# Fitting a nanobody to a thioredoxin, one side chain at a time

An aspartate keeps unusual company on this patch of thioredoxin from Methanohalophilus: its charged side chain lies near a phenylalanine, a cysteine and an isoleucine. The strands and helix around it form the site for our binder, a nanobody.

Target sequence: MSTSEPVTEAINTNLYKVNSLAFEQEVVKAETPVVVDCFAKWCAPCKKMAPMFEEVAAEYENQVKFVIIDLDKSKDIAKQYHVVGIPTLLLFDRGEVKEKLVGNTTKDKLKASIEEVFKIKSE

Starting nanobody: EVQLVESGGGLVQPGRSLTLSCAASGSISSLDWMGWYRQAPGKQRELVAAISSGGINYADSVKGRFTISRDNAKNSIYLQMNSLRPEDTALYYCARRRNGLYGDTYWGQGTQVTVSS

Co-folded model of the target and the binder:
């Protein structure tokens, strides 16, 4: 197994793609709450959810960081957090998973979960 | 069909303007995500501006100063950079992503922008 470096790619407003090595710094050690979208390129439901995820990410800029990770390339993360289906959203606060949303979700349901779990007031 | 070529970089004084261009070797469409990134020495590559069917996004540090645009007939995107600051000094990359949010990002070679008196 070769050593590789942490990779973080800003892909849109408040939205970052990370590899396994970057996960610790960008998610576990993040200073804000983080929503992690666990996906794979072959996942049609993931692709359908993507535009909504981008919209929500932009709405919570500076309050909640949004991250995507390809579980086909990061099987260690899937194992560590017991992610067995995709899409799965992991809601992290202060380095710990506070909620796991398995399967497709809607914008309203995701925002409600974010606000409840992270104790953020609606605007 | 994946080749991206940036141009328009250079040395300019603070407060001045530059326009960067990025030509794609193949057709681009309004459905493709395209964007500009930059990387200053010792820093991570950061998104500057992006354009897609879902709209236009800017990094906070450039809002109000930079404008991204797309000309599908010329298979090109542009970055108008106004009120340039020394902090904008970086290697600027054009990027293209197909197949939505989860697709791979394809990069150009970069064009250097240096803002200095």
């Amino acid at each position: 197994m070769s050593t590789s470096e942490p990779v973080t790619e800003a892909i849109n407003t408040n939205l970052y793609k990370v590899n396994s090595l970057a996960f610790e710094q960008e998610v576990v050690k993040a200073e804000t709450p983080v929503v992690v979208d666990c996906f794979a390129k072959w996942c049609a439901p993931c692709k359908k959810m993507a535009p909504m995820f981008e919209e929500v990410a932009a709405e919570y800029e500076n309050q909640v960081k949004f991250v995507i990770i390809d579980l086909d390339k990061s099987k260690d993360i899937a194992k560590q957090y017991h992610v067995v289906g995709i899409p799965t959203l992991l809601l992290f606060d202060r380095g710990e998973v506070k909620e796991k949303l398995v399967g497709n979700t809607t914008k309203d349901k995701l925002k409600a979960s974010i606000e409840e779990v992270f104790k953020i007031k609606s605007e | 069909e994946v080749q991206l070529v940036e141009s328009g970089g250079g040395l300019v004084q603070p407060g001045r303007s530059l326009t960067l261009s990025c030509a794609a070797s193949g057709s681009i469409s309004s459905l493709d995500w395209m964007g500009w990134y930059r990387q200053a020495p010792g820093k991570q590559r950061e998104l500057v501006a992006a354009i897609s069917s879902g709209g236009i996004n800017y990094a906070d540090s450039v809002k109000g100063r930079f404008t991204i645009s797309r000309d599908n007939a010329k298979n090109s995107i542009y970055l108008q950079m106004n009120s340039l600051r020394p902090e904008d000094t970086a290697l600027y990359y054009c990027a293209r992503r197909r197949n939505g949010l989860y697709g791979d990002t394809y990069w150009g070679q970069g064009t250097q922008v240096t803002v200095s008196s």

Nothing here is measured; every structure and outcome is computed. Residues are numbered sequentially along each chain, not by an antibody scheme.

In the starting model, the nanobody's third binding loop, CDR3, makes most of the contacts, joined by CDR1, CDR2 and the framework. Each step makes one replacement in the best design so far, called the reference, and is judged against it.

## Step 1: Tyr102Pro

If we swap in Tyr102Pro, does the binder hold onto the target any differently?

Prediction: Yes, it loses much of its hold.

The binder's Tyr102, in CDR3, nestles against the target's Asp37, Phe39, Cys46, Lys47, Ala50 and Ile68, hydrogen bonding to Asp37 and the Cys46 backbone. With proline, the model finds no reliable placement. Proline lacks the aromatic ring and hydroxyl, and may also distort the loop. The starting design remains the reference.

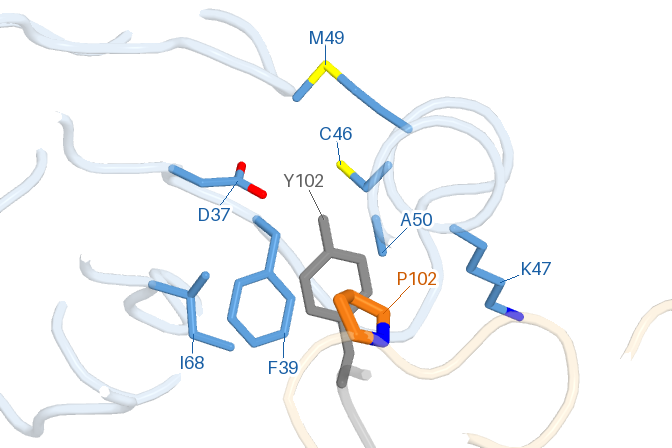
Tyr102Pro, with the old side chain gray, the new one orange, and target residues including Asp37, Phe39 and Cys46 blue. The close-ups each come from a single predicted structure, whose polar contacts are dashed; the text counts only contacts that most of the models share.

## Step 2: Gly100Tyr

What would you expect from Gly100Tyr?

Prediction: Expect weaker binding.

The binder's Gly100 makes no lasting contact with the target, yet tyrosine here leaves the binding geometry uncertain. Glycine allows backbone angles that other residues resist, so CDR3 may need it to turn.

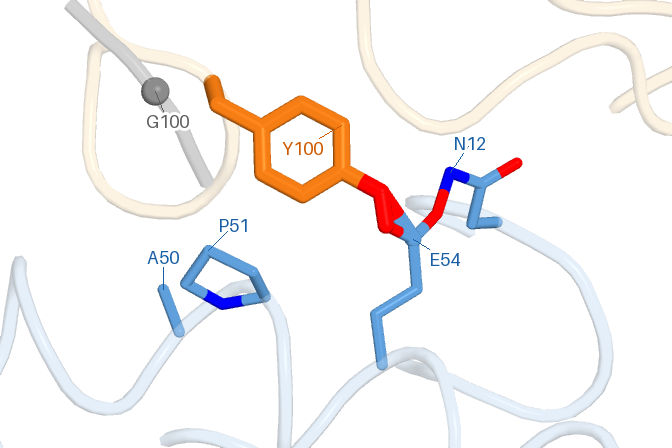
Gly100Tyr near the target's Asn12, Ala50, Pro51 and Glu54.

## Step 3: Gly103Tyr

If we make Gly103Tyr, do we lose affinity?

Prediction: Yes, affinity falls.

This CDR3 glycine only grazes the target's Lys17, and the variant cannot be placed reliably. With so little contact to lose, crowding or a changed loop shape is a plausible cause.

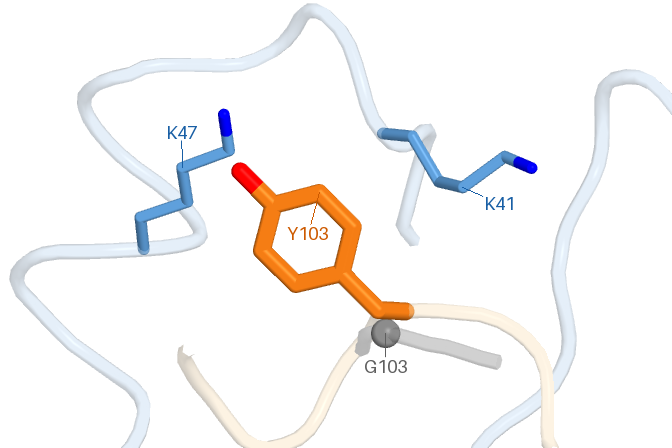
Gly103Tyr beside the target's Lys41 and Lys47.

## Step 4: Tyr102Met

Does Tyr102Met outperform the reference at binding?

Prediction: No, it underperforms.

Methionine is hydrophobic and could in principle suit the target's Phe39 and Ile68, but no clear binding mode emerges. Its flexible chain probably substitutes poorly for a flat ring tipped with a hydrogen bond donor.

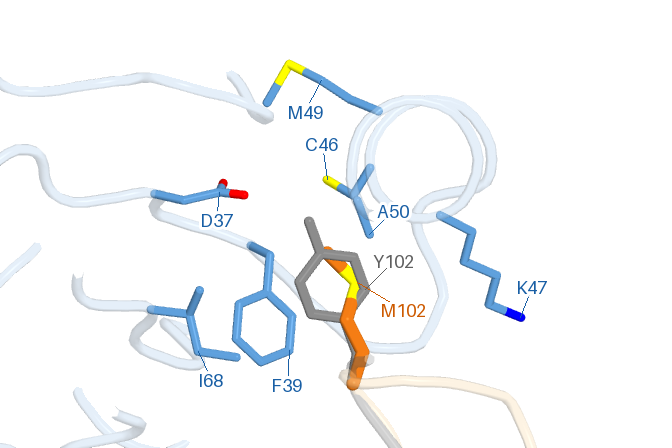
Tyr102Met with the target's Asp37, Phe39 and Ile68.

## Step 5: Tyr102Thr

Does swapping in Tyr102Thr change the binder's hold?

Prediction: Yes, its hold weakens.

Threonine keeps a hydroxyl, but carries it close to the backbone, probably too far from the target's Asp37 to bond as tyrosine does. The modelled complex is too uncertain to confirm this.

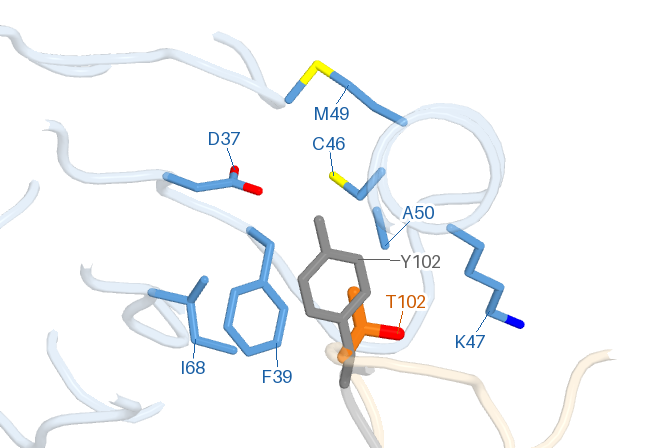
Tyr102Thr with the target's Asp37, Cys46 and Ala50.

## Step 6: Tyr102Asn

What should we expect if the binder carries Tyr102Asn?

Prediction: Expect much weaker binding.

Asparagine can form hydrogen bonds, but it is short and polar. The variant has no convincing placement, plausibly because little remains to cover the target's Phe39, Ala50 and Ile68.

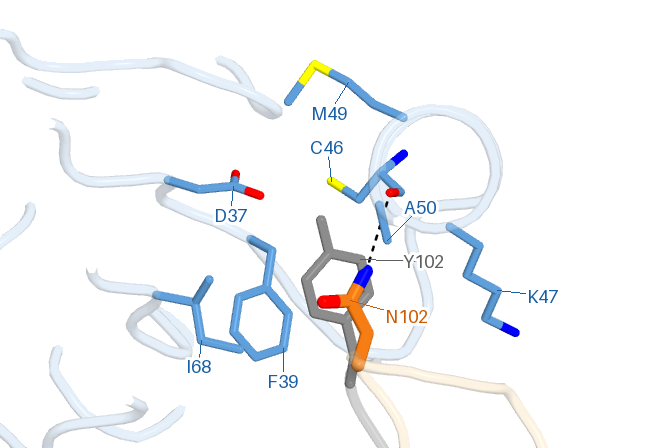
Tyr102Asn with the target's Phe39, Ala50 and Ile68.

## Step 7: Asp104Trp

Does Asp104Trp cost us affinity?

Prediction: Yes, affinity drops.

Asp104 in the binder's CDR3 forms a salt bridge, a pairing of opposite charges, with the target's Lys41. Tryptophan removes the charge and adds bulk. Either could hurt, and its own contacts remain unresolved.

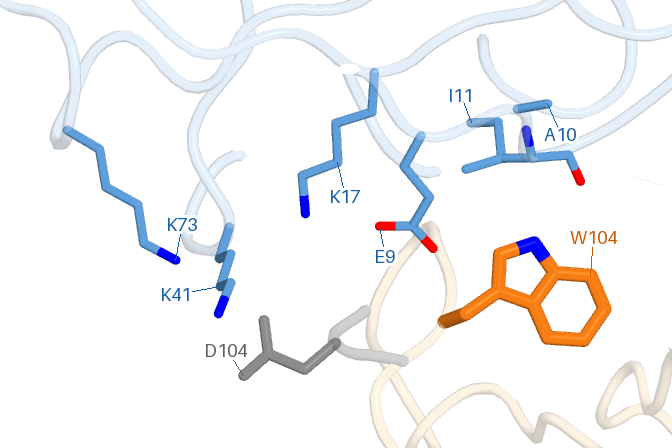
Asp104Trp, laid onto the reference's pose, with the target's Lys17, Lys41 and Lys73.

## Step 8: Arg97Thr

Does Arg97Thr bind better than the reference?

Prediction: No, it falls far behind.

From the base of CDR3, Arg97 forms a salt bridge with the target's Glu9, rests against Ile11 and hydrogen bonds to that residue's backbone. Threonine has neither the charge nor the reach, which may explain why no dependable complex appears.

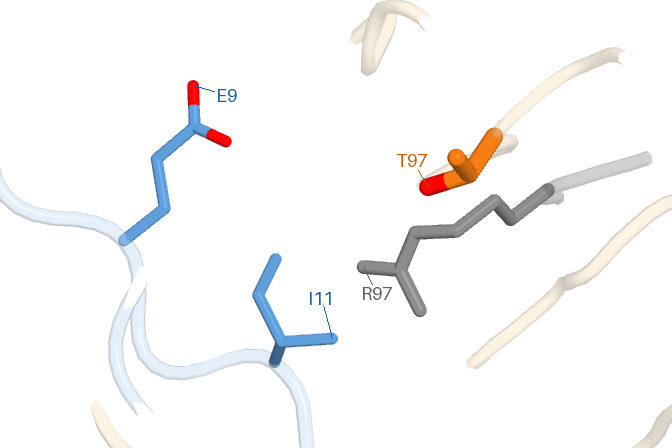
Arg97Thr beside the target's Glu9 and Ile11.

## Step 9: Tyr102Lys

With Tyr102Lys, does the binder hold on any differently?

Prediction: Yes, it holds far less well.

A positive charge might seem a good partner for the target's Asp37, but the model settles on no such arrangement. Burying a charge is costly, and lysine probably cannot reproduce the ring's broad packing.

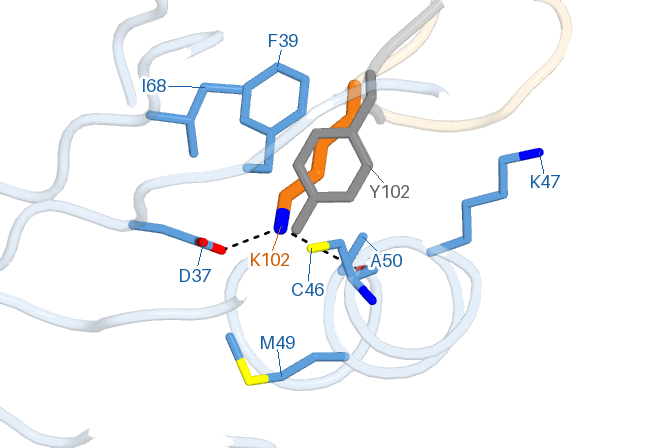
Tyr102Lys with the target's Asp37, Phe39 and Lys47.

## Step 10: Arg97Leu

What would Arg97Leu do to binding?

Prediction: Expect it to weaken greatly.

Leucine could conceivably lean on the target's Ile11, but cannot replace arginine's salt bridge to Glu9 or its backbone hydrogen bond. Its placement is uncertain, and the loss suggests that hydrophobic contact alone is insufficient here.

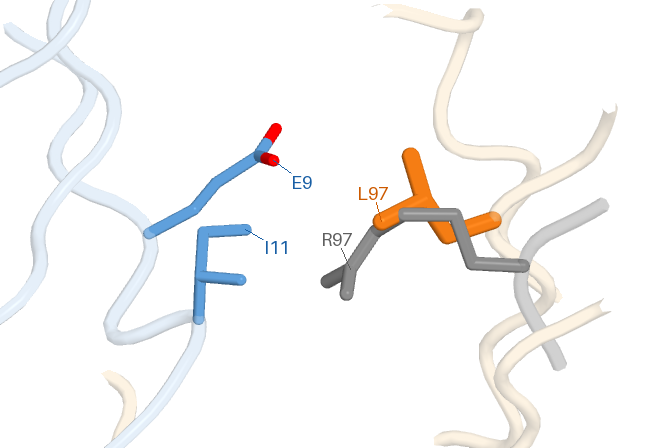
Arg97Leu beside the target's Glu9 and Ile11.

## Step 11: Tyr102Arg

If we make Tyr102Arg, do we lose affinity?

Prediction: Yes, affinity falls.

Arginine offers a flat, hydrogen bonding tip, yet yields no trustworthy fit in tyrosine's place by the target's Asp37 and Phe39. That tip might be why the loss is milder than with lysine, but no contacts establish this.

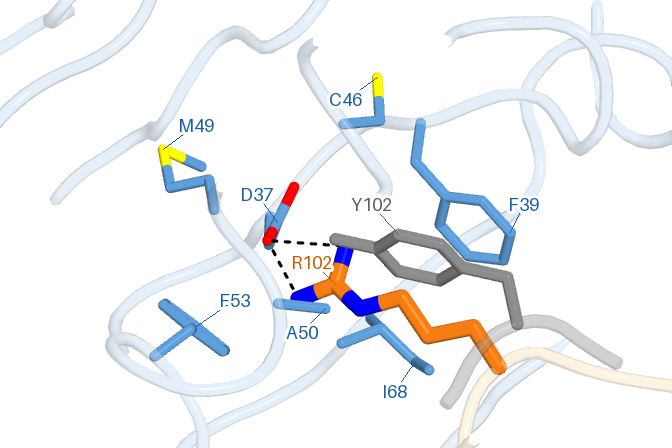
Tyr102Arg with the target's Asp37, Phe39 and Phe53.

## Step 12: Tyr102Val

Does Tyr102Val outperform the reference?

Prediction: No, it binds less well.

Valine is hydrophobic but probably too small to span the target surface from Cys46 to Ile68, and its side chain cannot hydrogen bond to Asp37. Where it would sit is unclear. The reference is still the starting design.

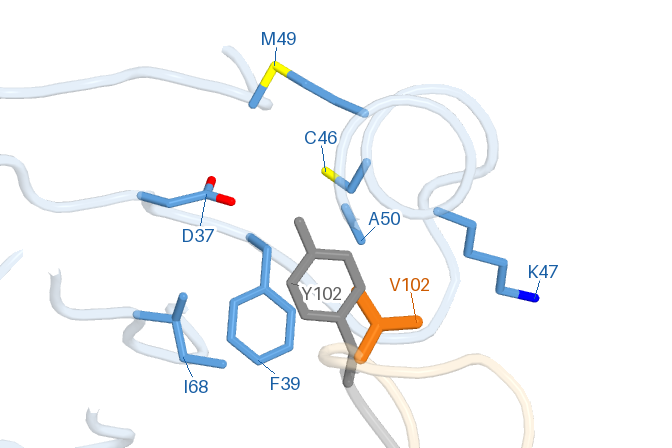
Tyr102Val with the target's Asp37, Cys46 and Ile68.

## Step 13: Trp33Phe

If we swap in Trp33Phe, does the binder's hold change?

Prediction: Yes, it holds on far better.

Trp33, in the binder's CDR1, lies against the target's Ile11. Phenylalanine keeps that contact and adds Asn12, while the binder's Leu101 loses touch with the target's Glu54. The smaller ring may seat more snugly against this strand. The variant becomes the reference.

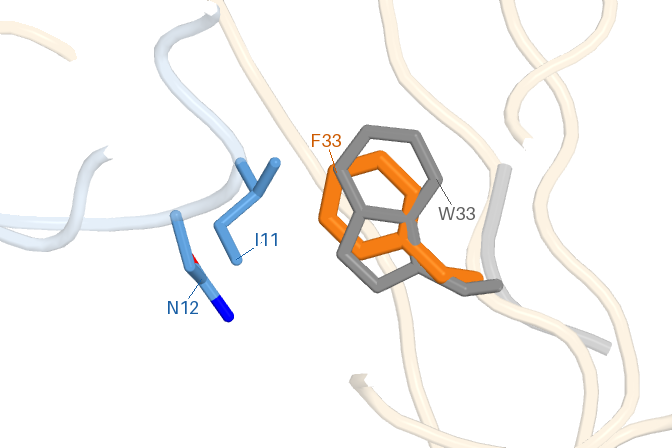
Trp33Phe beside the target's Ile11 and Asn12.

## Step 14: Phe33His

What would you expect from Phe33His?

Prediction: Expect weaker binding.

Histidine only brushes the target's Ile11 and Asn12, where phenylalanine sits against them, although the binder's Leu101 regains the target's Glu54. A still smaller, more polar ring seems to supply too little packing. Phe33 stays.

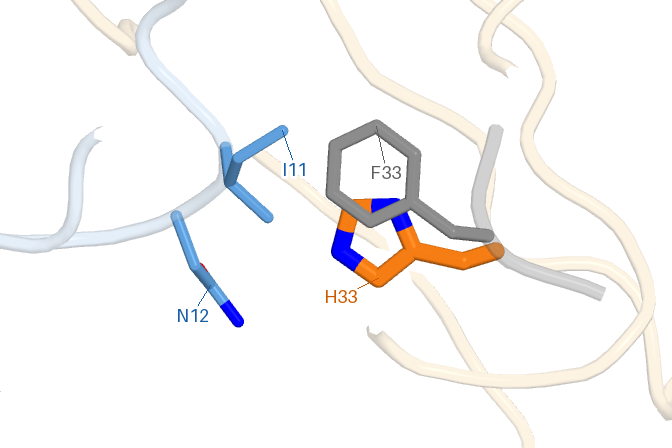
Phe33His beside the target's Ile11 and Asn12.

## Step 15: Leu101Tyr

Do we give up affinity with Leu101Tyr?

Prediction: Yes, affinity declines.

Tyrosine retains this CDR3 leucine's contacts with the target's Ile11, Leu15, Ala50 and Ile68, and adds a hydrogen bond to Asp37. The binder's Lys63 also gains a salt bridge to the target's Glu61.

However, the binder's Phe33 no longer rests on the target's Ile11, and its Tyr102 loses packing against the target's Asp37 and Ile68. The larger ring apparently dislodges its neighbours, costing more than the new bonds repay. The replacement is dropped.

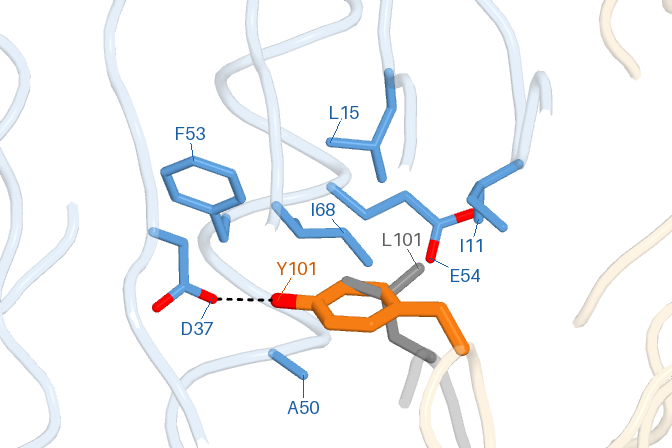
Leu101Tyr among the target's Ile11, Leu15, Asp37 and Ile68.

## Step 16: Asp104Tyr

Does Asp104Tyr beat the reference at binding?

Prediction: No, it underperforms badly.

Tyrosine cannot keep the salt bridge to the target's Lys41, and the complex becomes poorly defined. As with tryptophan, a large neutral ring seems a poor trade for a small acid facing a lysine.

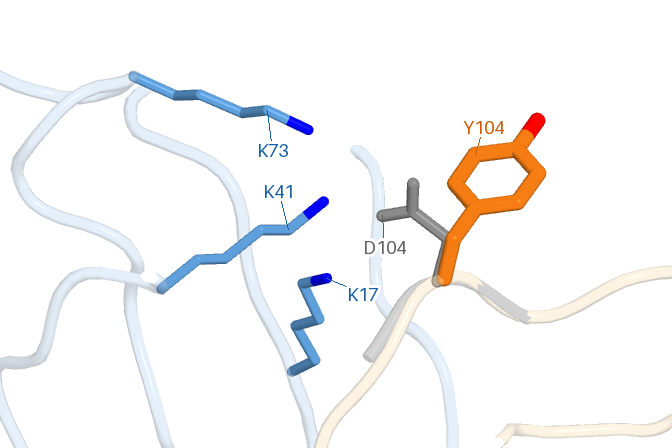
Asp104Tyr, laid onto the reference's pose, with the target's Lys17, Lys41 and Lys73.

## Step 17: Leu101Val

With Leu101Val, does the binder hold the target any differently?

Prediction: Yes, it holds on better.

Valine keeps the target's Ile11 and Leu15, gives up Ala50 and Ile68, and picks up Glu54. The salt bridge from the binder's Arg97 to the target's Glu9, seen in the starting model, also returns. A compact side chain may let the surrounding loop settle, in contrast to tyrosine. This variant, carrying Phe33 and Val101, becomes the reference.

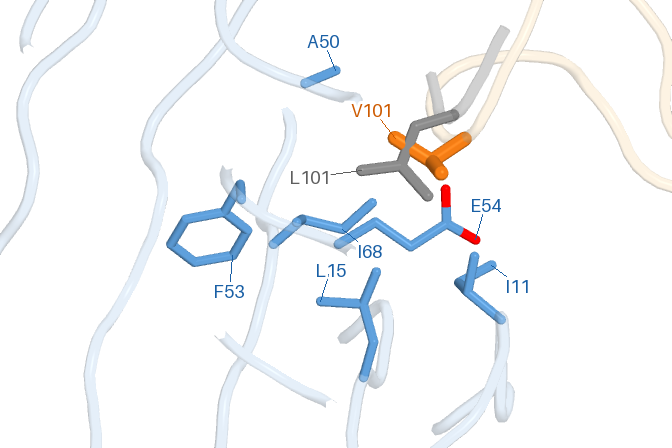
Leu101Val among the target's Ile11, Leu15, Ala50 and Glu54.

## Step 18: Arg97Val

What should we expect from Arg97Val?

Prediction: Expect much weaker binding.

Valine's side chain cannot supply arginine's bonds to the target's Glu9 and Ile11 backbone, and the model offers no firm placement. As with threonine and leucine, lost length and charge are the likely cause. Arg97 stays.

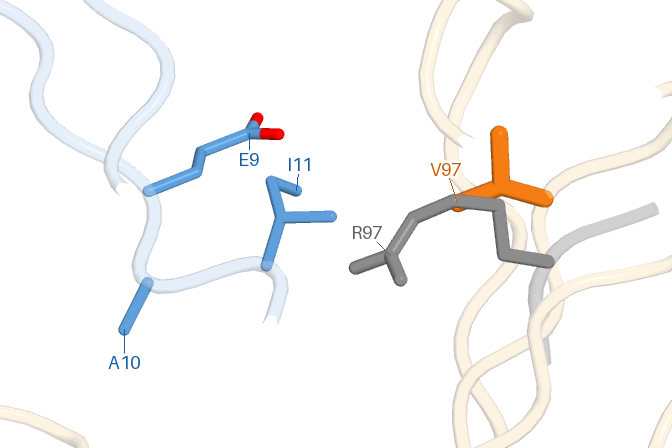
Arg97Val beside the target's Glu9, Ala10 and Ile11.

## What this target wants

The best design comes from step 17 and combines Trp33Phe with Leu101Val. It is predicted to bind far better than the start, with moderate confidence in the modelled interface.

Final nanobody: EVQLVESGGGLVQPGRSLTLSCAASGSISSLDFMGWYRQAPGKQRELVAAISSGGINYADSVKGRFTISRDNAKNSIYLQMNSLRPEDTALYYCARRRNGVYGDTYWGQGTQVTVSS

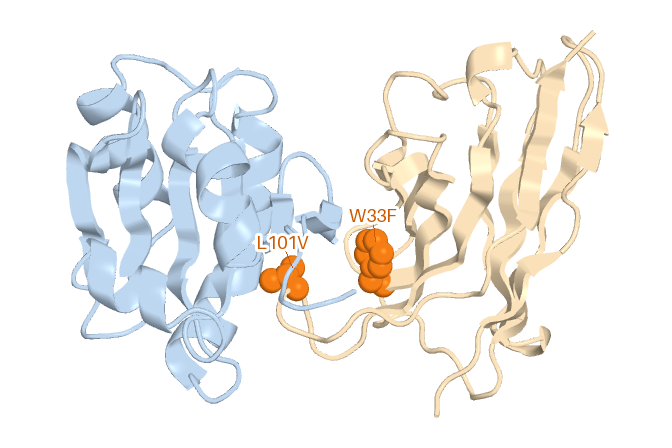
The final complex, with the target pale blue, the binder pale orange, and the side chains changed by Trp33Phe and Leu101Val as orange spheres.

The predictions favor an interface carried by CDR3. At binder position 102, they favor tyrosine, which both covers the target's hydrophobic patch around Phe39 and bonds to Asp37. They also favor matched charges: the binder's long Arg97 for the target's Glu9, and its Asp104 for the target's Lys41.

Along the target's Ile11 and Asn12 stretch, moderately sized hydrophobic side chains do best: phenylalanine at binder position 33 and valine at 101. The binder's Tyr37 and Thr105 add hydrogen bonds to the same strand, though their importance is untested.

The predictions argue against trading away Tyr102, putting short neutral residues at 97, using histidine at 33, or placing bulky aromatics at 100, 101, 103 or 104. They suggest judging a replacement by what happens to its neighbours as well as by the contacts it gains.